Designing an antibody Fv against a Lysobacter lumazine-binding family protein

The target, a lumazine-binding family protein from Lysobacter: MLASALVLLLPWCGAAAQAQAAPSPEANKLVPTASAEDYAAVRKVLDRYIEAGRQGKSELMRTAFLPQATIHGLAPDGSLSGGPIRSLFDYIDSAPAAKQLQAQIVSIEIVGSVAQVRVESDHWNGARYSDLFQLLKVGGEWKILSKIYHTH

The starting Fv: VH: EVQLVQSGAEVKKPGSSVKVSCKASGGTFSYIITSWVRQAPGQGLEWMGGYTRGKGTANYAQKFQGRVTITADESTSTAYMELSSLRSEDTAVYYCARLDLQFGSPGGPLLEVKEYWGQGTLVTVSS VL: DIQMTQSPSSLSASVGDRVTITCRASQSIFDFINWYQQKPGKAPKLLIYDADTLLSGVPSRFSGSGSGTDFTLTISSLQPEDFATYYCQQYDGNLRTFGQGTKLEIK

Backbone model:
Amino acid sequence: MLASALVLLLPWCGAAAQAQAAPSPEANKLVPTASAEDYAAVRKVLDRYIEAGRQGKSELMRTAFLPQATIHGLAPDGSLSGGPIRSLFDYIDSAPAAKQLQAQIVSIEIVGSVAQVRVESDHWNGARYSDLFQLLKVGGEWKILSKIYHTH
Amino acid sequence: EVQLVQSGAEVKKPGSSVKVSCKASGGTFSYIITSWVRQAPGQGLEWMGGYTRGKGTANYAQKFQGRVTITADESTSTAYMELSSLRSEDTAVYYCARLDLQFGSPGGPLLEVKEYWGQGTLVTVSS
Amino acid sequence: DIQMTQSPSSLSASVGDRVTITCRASQSIFDFINWYQQKPGKAPKLLIYDADTLLSGVPSRFSGSGSGTDFTLTISSLQPEDFATYYCQQYDGNLRTFGQGTKLEIK
Repeated sequence: MLASALVLLLPWCGAAAQAQAAPSPEANKLVPTASAEDYAAVRKVLDRYIEAGRQGKSELMRTAFLPQATIHGLAPDGSLSGGPIRSLFDYIDSAPAAKQLQAQIVSIEIVGSVAQVRVESDHWNGARYSDLFQLLKVGGEWKILSKIYHTH
Repeated sequence: EVQLVQSGAEVKKPGSSVKVSCKASGGTFSYIITSWVRQAPGQGLEWMGGYTRGKGTANYAQKFQGRVTITADESTSTAYMELSSLRSEDTAVYYCARLDLQFGSPGGPLLEVKEYWGQGTLVTVSS
Repeated sequence: DIQMTQSPSSLSASVGDRVTITCRASQSIFDFINWYQQKPGKAPKLLIYDADTLLSGVPSRFSGSGSGTDFTLTISSLQPEDFATYYCQQYDGNLRTFGQGTKLEIK
């Protein structure tokens, strides 16, 4: 039963890893940890997305996205669907306002200048979606670069 | 194939109203945008207002706000534009126009745009 | 309402010429601009939507470009059937606005 040794299993000997010198304070600035302000800012970006869907007005969400942003998912026949984020804006402006939309920001993960967010949406004009967003912090502002969605 | 047929030409006196109809035949698209556009003799195109199906309200250019009413009867596939308090400068051809949109999926790419115009309705305002 | 300033107001050109028509919006309209062609006595015809996307059946000599406030329609090699009046139209938000038009005449 010593196979679980690994006990200290481990990777390699942890002692070898422990022998490395501690990083300097300036090296720690090269890998910043996310702050409470970062999480709040990312949440506000997604809140603009959600509110634009509820009101049926793409102008409410456009500044949440980078100009280069994209949207992709599978069409009902299983084919790849997607393209420039303006396709989402065209949809929002052409479809009814989703007044009954119930959306939940389920998770926010932030690593330095990148973030990943999951949103679960129900009652989007009779549909249910799961969305995965990828964001970048550009010029001090969080912006969406990619939306990938699943239609339930 | 969608066809838009408008009501016939009208001659009106200043101060009166005109109501132009636009009946659509055919079409299976879920996403439809209707516009009313006019063109005075020798002049450019002027958007008056429009209606996006499912949005619940019409929108109007500021120039026509308060004088124009755009409505639709989904059961007869007919749109209407009524312009009140007519003046001689309202003499123009009035068009209904329609964009039929197809998306690959909700929030997906715009795959197809089909555009249709009515034949135009000449409204002449003279004393 | 968003103003659309179109230039030039008229343009003379020969078959085979490259032609450029511009529109400037009074505020950012993102990519939400259409380009229309209209021949005398006819209803307008949509050529380009979303700034750069050709409608199905529109010849590839037509192209659109721009974003924000400054937009361009280009005809790379003029054909006899291209002599017409061209309009831009913005559709950002719930309103639409045409430019004043550019009459393209044969030289």

The site centers on a target helix running from Ile85 to Ser94. Nearby lie Arg62, the Ala95–Ala97 loop, and strands carrying Leu80, Ser81, Tyr129 and Tyr149. The light chain meets Arg62, Arg86 and Phe89 with aromatic and acidic side chains, while the heavy chain covers Tyr91 and Ser94 and reaches the loop and strands.

Each chain is numbered sequentially. Binder residues are marked heavy or light, and unmarked residues belong to the target. Every design is compared with the parent sequence, meaning the best one so far. None of these binders has been made or assayed; the structures and outcomes are all predictions.

1. Problem: What happens when heavy G108Y puts an aromatic ring into CDR-H3? Solution: The design ranks about level with the parent sequence, which stays. The glycine only grazes the target, whereas the tyrosine lies against Ile71, Leu88, Tyr129 and Tyr149 and hydrogen-bonds to Lys147. Heavy Pro106 loses its contact with Tyr91, however, which may offset the added packing.

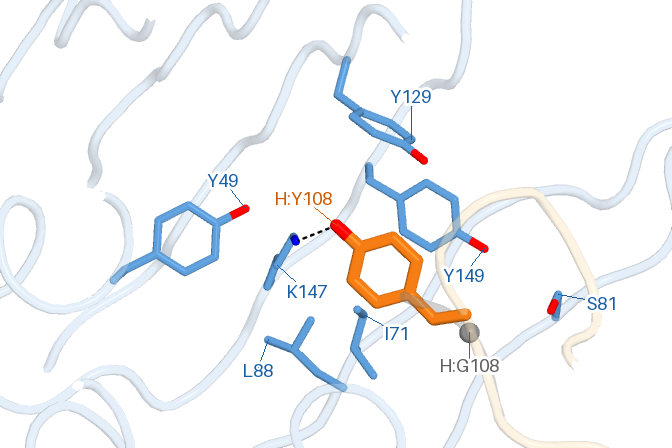
Heavy G108Y, with the old residue in gray, the new one in orange, and target residues including Ile71, Tyr129 and Lys147 in blue. Dashes in these pictures mark polar contacts in a single prediction; the description keeps to bonds found in a majority of the models.

2. Problem: How does heavy Y31R, in CDR-H1, fare? Solution: It ranks far worse. The tyrosine rests against Tyr91, Ser94 and Ala95, and with arginine the complex cannot be modelled reliably. A flexible, charged side chain is probably a poor substitute for a flat ring on this uncharged patch.

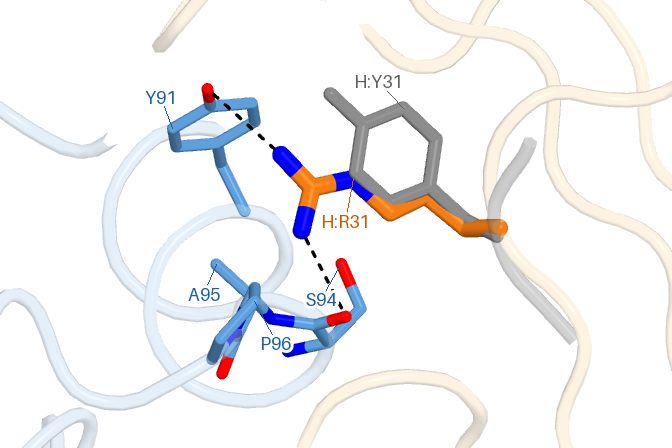
Heavy Y31R with target Tyr91, Ser94, Ala95 and Pro96.

3. Problem: What comes of adding an acid to CDR-L2 with light T53D? Solution: The design comes out behind in the prediction. The threonine's hydrogen bond to Arg86 becomes a salt bridge, but light Asp50 loses its backbone hydrogen bond to that arginine. Arg86 already pairs with light Asp31 and light Asp52, so another acid may offer little.

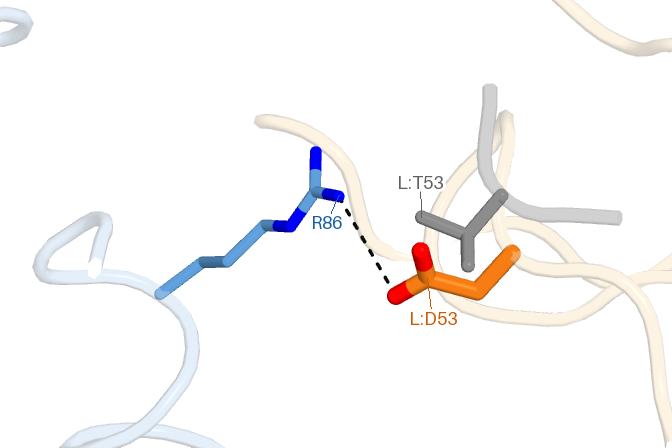
Light T53D beside target Arg86.

4. Problem: Does enlarging a CDR-L1 ring with light F30W change the ranking? Solution: It stays about the same, and the parent sequence is retained. Phenylalanine touches Arg62, Arg86 and Phe89; tryptophan keeps Phe89 and exchanges the arginines for Ile85. Hydrogen bonds appear from the heavy chain to Tyr91 and Tyr149, while light Asp52 loses its salt bridge to Arg86, so gains and losses may cancel.

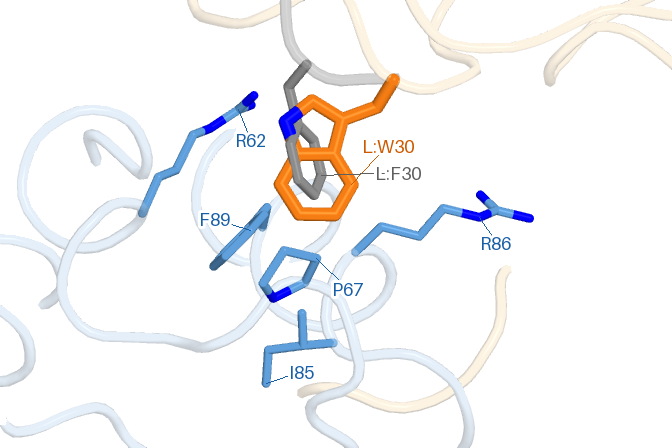
Light F30W among target Arg62, Ile85, Arg86 and Phe89.

5. Problem: Where does heavy L110F, in CDR-H3, place? Solution: It falls far behind, with no dependable model of the complex. The leucine only brushes Ser87 and Asp90, so its contacts do not explain the drop. Perhaps the ring disturbs the loop's shape.

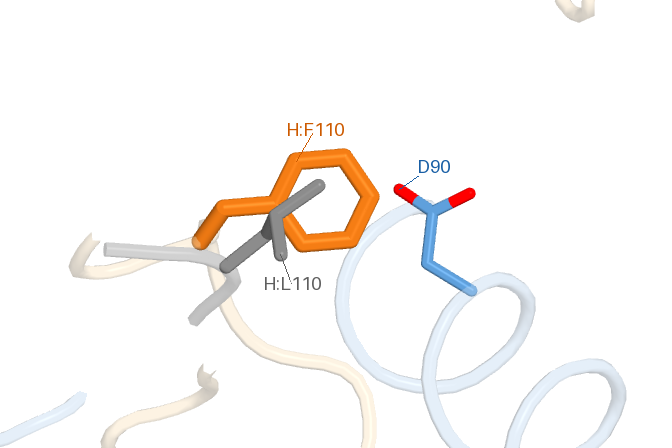
Heavy L110F, overlaid on the parent pose, near target Asp90.

6. Problem: What follows from combining heavy K55L in CDR-H2 with light F32Q/T53E in CDR-L1 and CDR-L2? Solution: The design ranks far worse and has no trustworthy placement. In the parent sequence, heavy Lys55 hydrogen-bonds to the backbone of Gly56, Ile92 and Ala95, which a leucine side chain cannot do. Light Phe32 lies against Arg62 and Phe89, and light Thr53 bonds to Arg86. Any of the mutations could be responsible.

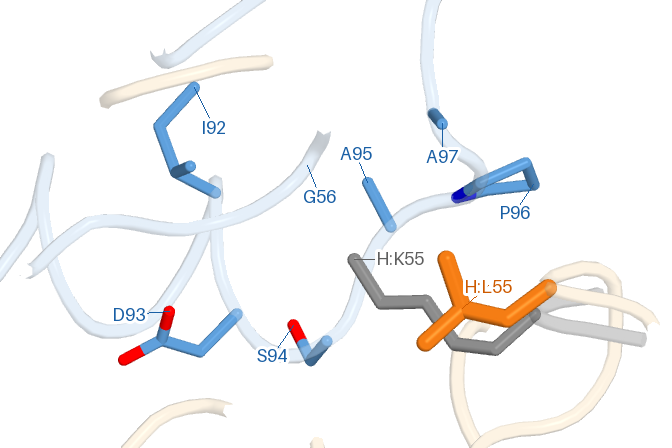
Heavy K55L with target Gly56 and the stretch from Ile92 to Ala97.

7. Problem: How does heavy L101I, which swaps isomers in CDR-H3, compare? Solution: The prediction puts it far behind and cannot settle how it docks. The leucine scarcely reaches Ser94, so lost contact is an unlikely explanation. Isoleucine branches closer to the backbone and may alter the loop's conformation.

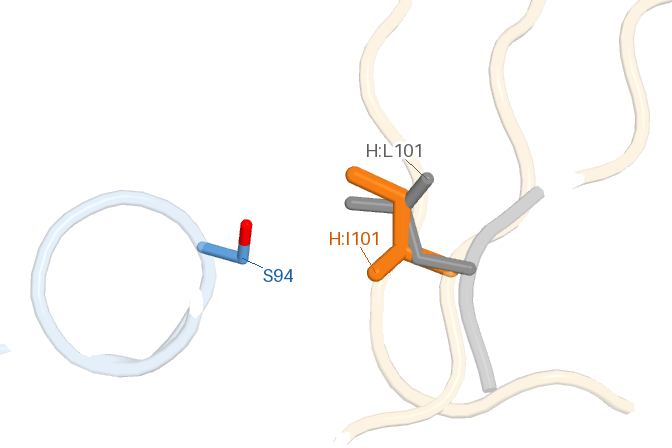
Heavy L101I, overlaid on the parent pose, near target Ser94.

8. Problem: What does the added hydroxyl of light F32Y do in CDR-L1? Solution: The design ranks worse. Either ring sits against Arg62 and Phe89. Elsewhere, light Asp50 gains a salt bridge to Arg86 and heavy Pro106 leaves Tyr129. These changes give no clear reason for the decline.

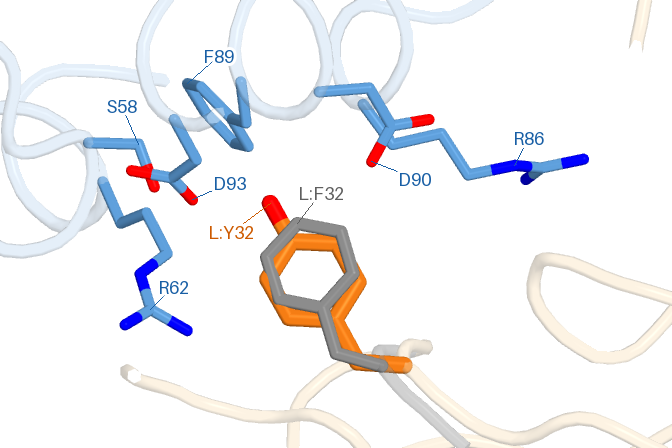
Light F32Y with target Arg62, Arg86, Phe89, Asp90 and Asp93.

9. Problem: What is the effect of heavy G104Q, which adds a polar side chain to CDR-H3? Solution: It ranks better and becomes the parent sequence. Glycine only skims Ala75, Pro76 and Ser81, while glutamine rests on Ser81 and hydrogen-bonds to the Leu80 backbone. Heavy Pro106 also gains a backbone hydrogen bond to Tyr149, though heavy Pro109 leaves Ser81. The amide's reach and polarity seem to suit this strand.

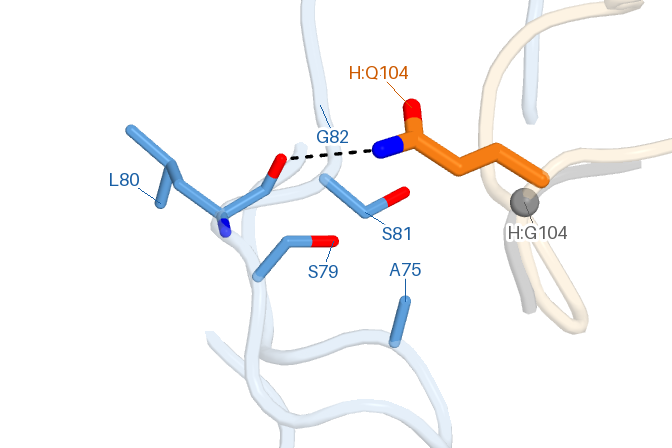
Heavy G104Q beside target Ala75, Leu80 and Ser81.

10. Problem: How does heavy P106D fare in the same loop? Solution: The ranking hardly moves, and the proline stays. Aspartate preserves the packing on Tyr91, and the backbone hydrogen bond switches from Tyr149 to Tyr129. Heavy Gln104 and heavy Ser105 lose hydrogen bonds to Leu80 and Ser81 respectively, but new packing on Ala75, Ser81 and Ala95 may compensate.

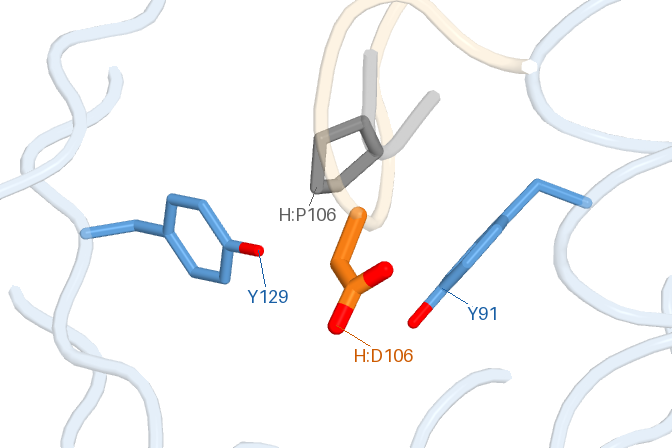
Heavy P106D with target Tyr91 and Tyr129.

11. Problem: What does light F30W do now that heavy Gln104 is present? Solution: It comes out ahead in the prediction and is carried forward. The tryptophan trades Arg62 for Ile85 while keeping Phe89 and, this time, Arg86. Light Phe32 also reaches Arg86, although heavy Gln104 loses its bond to Leu80. Fuller contact with Arg86 may explain the difference from design 4, a reminder that a mutation's effect depends on its background.

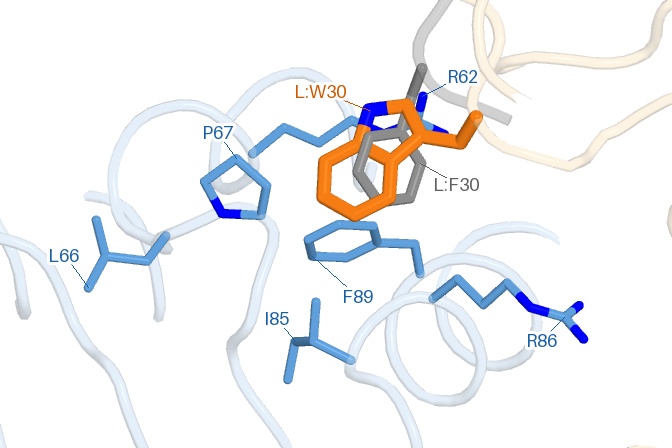
Light F30W with target Leu66, Pro67, Ile85, Arg86 and Phe89.

12. Problem: Where does heavy G108K/P109D in CDR-H3, together with light D31F in CDR-L1, rank? Solution: It ranks far worse. The binder shifts, and heavy Asp109 hydrogen-bonds to Ser81, Gly82 and Tyr149, where proline simply rests on Gly82. But heavy Lys108, unlike the small glycine, reaches Tyr129 and brings positive charge near Lys147. Light Phe31 touches Arg86 and Phe89 but lacks the aspartate's salt bridge to Arg86. These charge changes plausibly outweigh the gains, though neither is isolated.

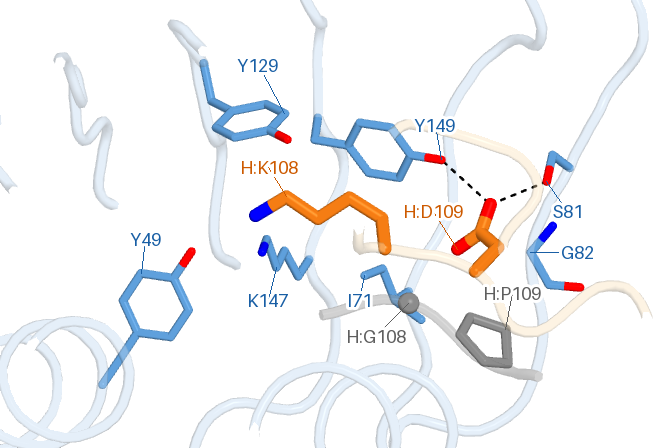
Heavy G108K/P109D, with the parent binder overlaid on the new pose, near target Ser81, Gly82, Tyr129, Lys147 and Tyr149.

13. Problem: What results from heavy Y31I/F103L in CDR-H1 and CDR-H3, plus light G93K in CDR-L3? Solution: The design lands far behind, without a reliable docked structure. It removes the rings of heavy Tyr31 and heavy Phe103, both of which lie on Tyr91, and adds a lysine where glycine just skirts Arg62 and Asp93. Lost aromatic packing would agree with design 2, but the effects cannot be separated.

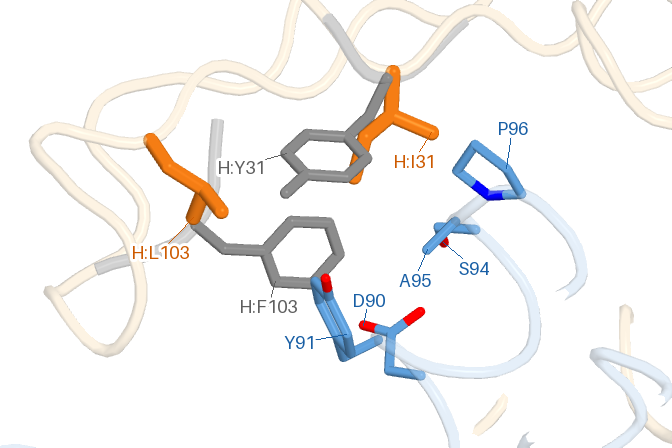
Heavy Y31I/F103L, overlaid on the parent pose, with target Asp90, Tyr91, Ser94 and Ala95.

14. Problem: How does heavy G54A in CDR-H2 fare alongside light T53I/Y91K in CDR-L2 and CDR-L3? Solution: The design ranks better, and all three mutations are kept. Light Lys91 forms a salt bridge with Asp90, which the tyrosine hardly reaches. Heavy Ala54 nestles against Ala95 and Pro96, replacing the glycine's backbone hydrogen bond with Ala97. Light Ile53 grazes Arg86, where threonine has no steady contact in this parent sequence. The CDR-H3 backbone also gains hydrogen bonds to Ser87, while heavy Tyr31 loses its bond to Tyr91. Pairing Asp90 with a base plausibly helps, but no mutation can be credited alone.

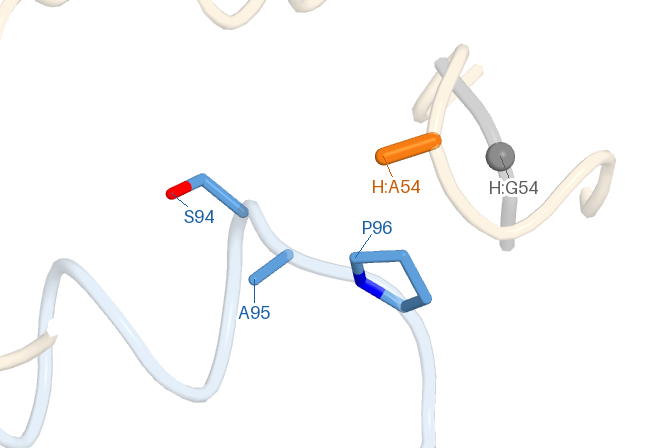
Heavy G54A, with the parent binder overlaid on the new pose, beside target Ser94, Ala95 and Pro96.

Design 14 is the best overall, carrying heavy G54A/G104Q and light F30W/T53I/Y91K. It ranks far better than the starting Fv, and its interface is predicted with confidence.

Its sequence: VH: EVQLVQSGAEVKKPGSSVKVSCKASGGTFSYIITSWVRQAPGQGLEWMGGYTRAKGTANYAQKFQGRVTITADESTSTAYMELSSLRSEDTAVYYCARLDLQFQSPGGPLLEVKEYWGQGTLVTVSS VL: DIQMTQSPSSLSASVGDRVTITCRASQSIWDFINWYQQKPGKAPKLLIYDADILLSGVPSRFSGSGSGTDFTLTISSLQPEDFATYYCQQKDGNLRTFGQGTKLEIK

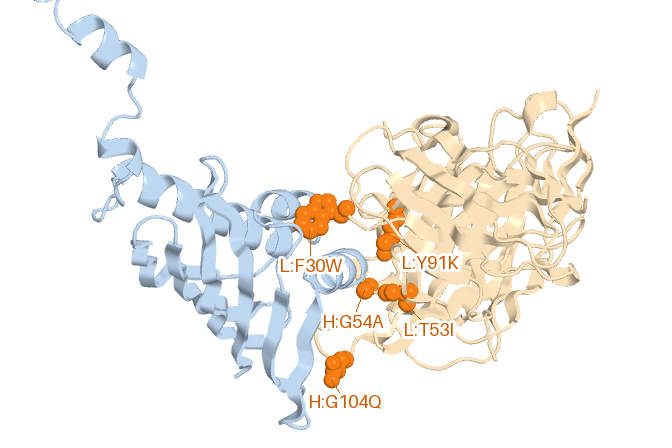
The final complex, with the target in pale blue, the binder in pale orange and the mutated side chains as orange spheres.

The predictions favor aromatic rings along the target helix: heavy Tyr31 and heavy Phe103 on Tyr91, and light Trp30 and light Phe32 on Phe89, with the tryptophan extending to Phe65, Leu66 and Pro67. They also favor complementary charges, with light Asp31 and light Asp52 facing Arg86, light Asp92 facing Arg62, and probably light Lys91 facing Asp90. At the edges, long polar side chains bond to the target backbone, heavy Lys55 at the helix end and heavy Gln104 at Leu80, where the bond is present again in the final model. Small heavy Ala54 fits against the loop.

The predictions disfavor arginine at heavy 31, tyrosine at light 32 and an extra acid at light 53. Less certainly, they argue against placing a positive charge near Lys147 or removing the acid at light 31. They also favor keeping heavy Leu101 and heavy Leu110, where even modest substitutions rank far worse despite how little these leucines touch the target.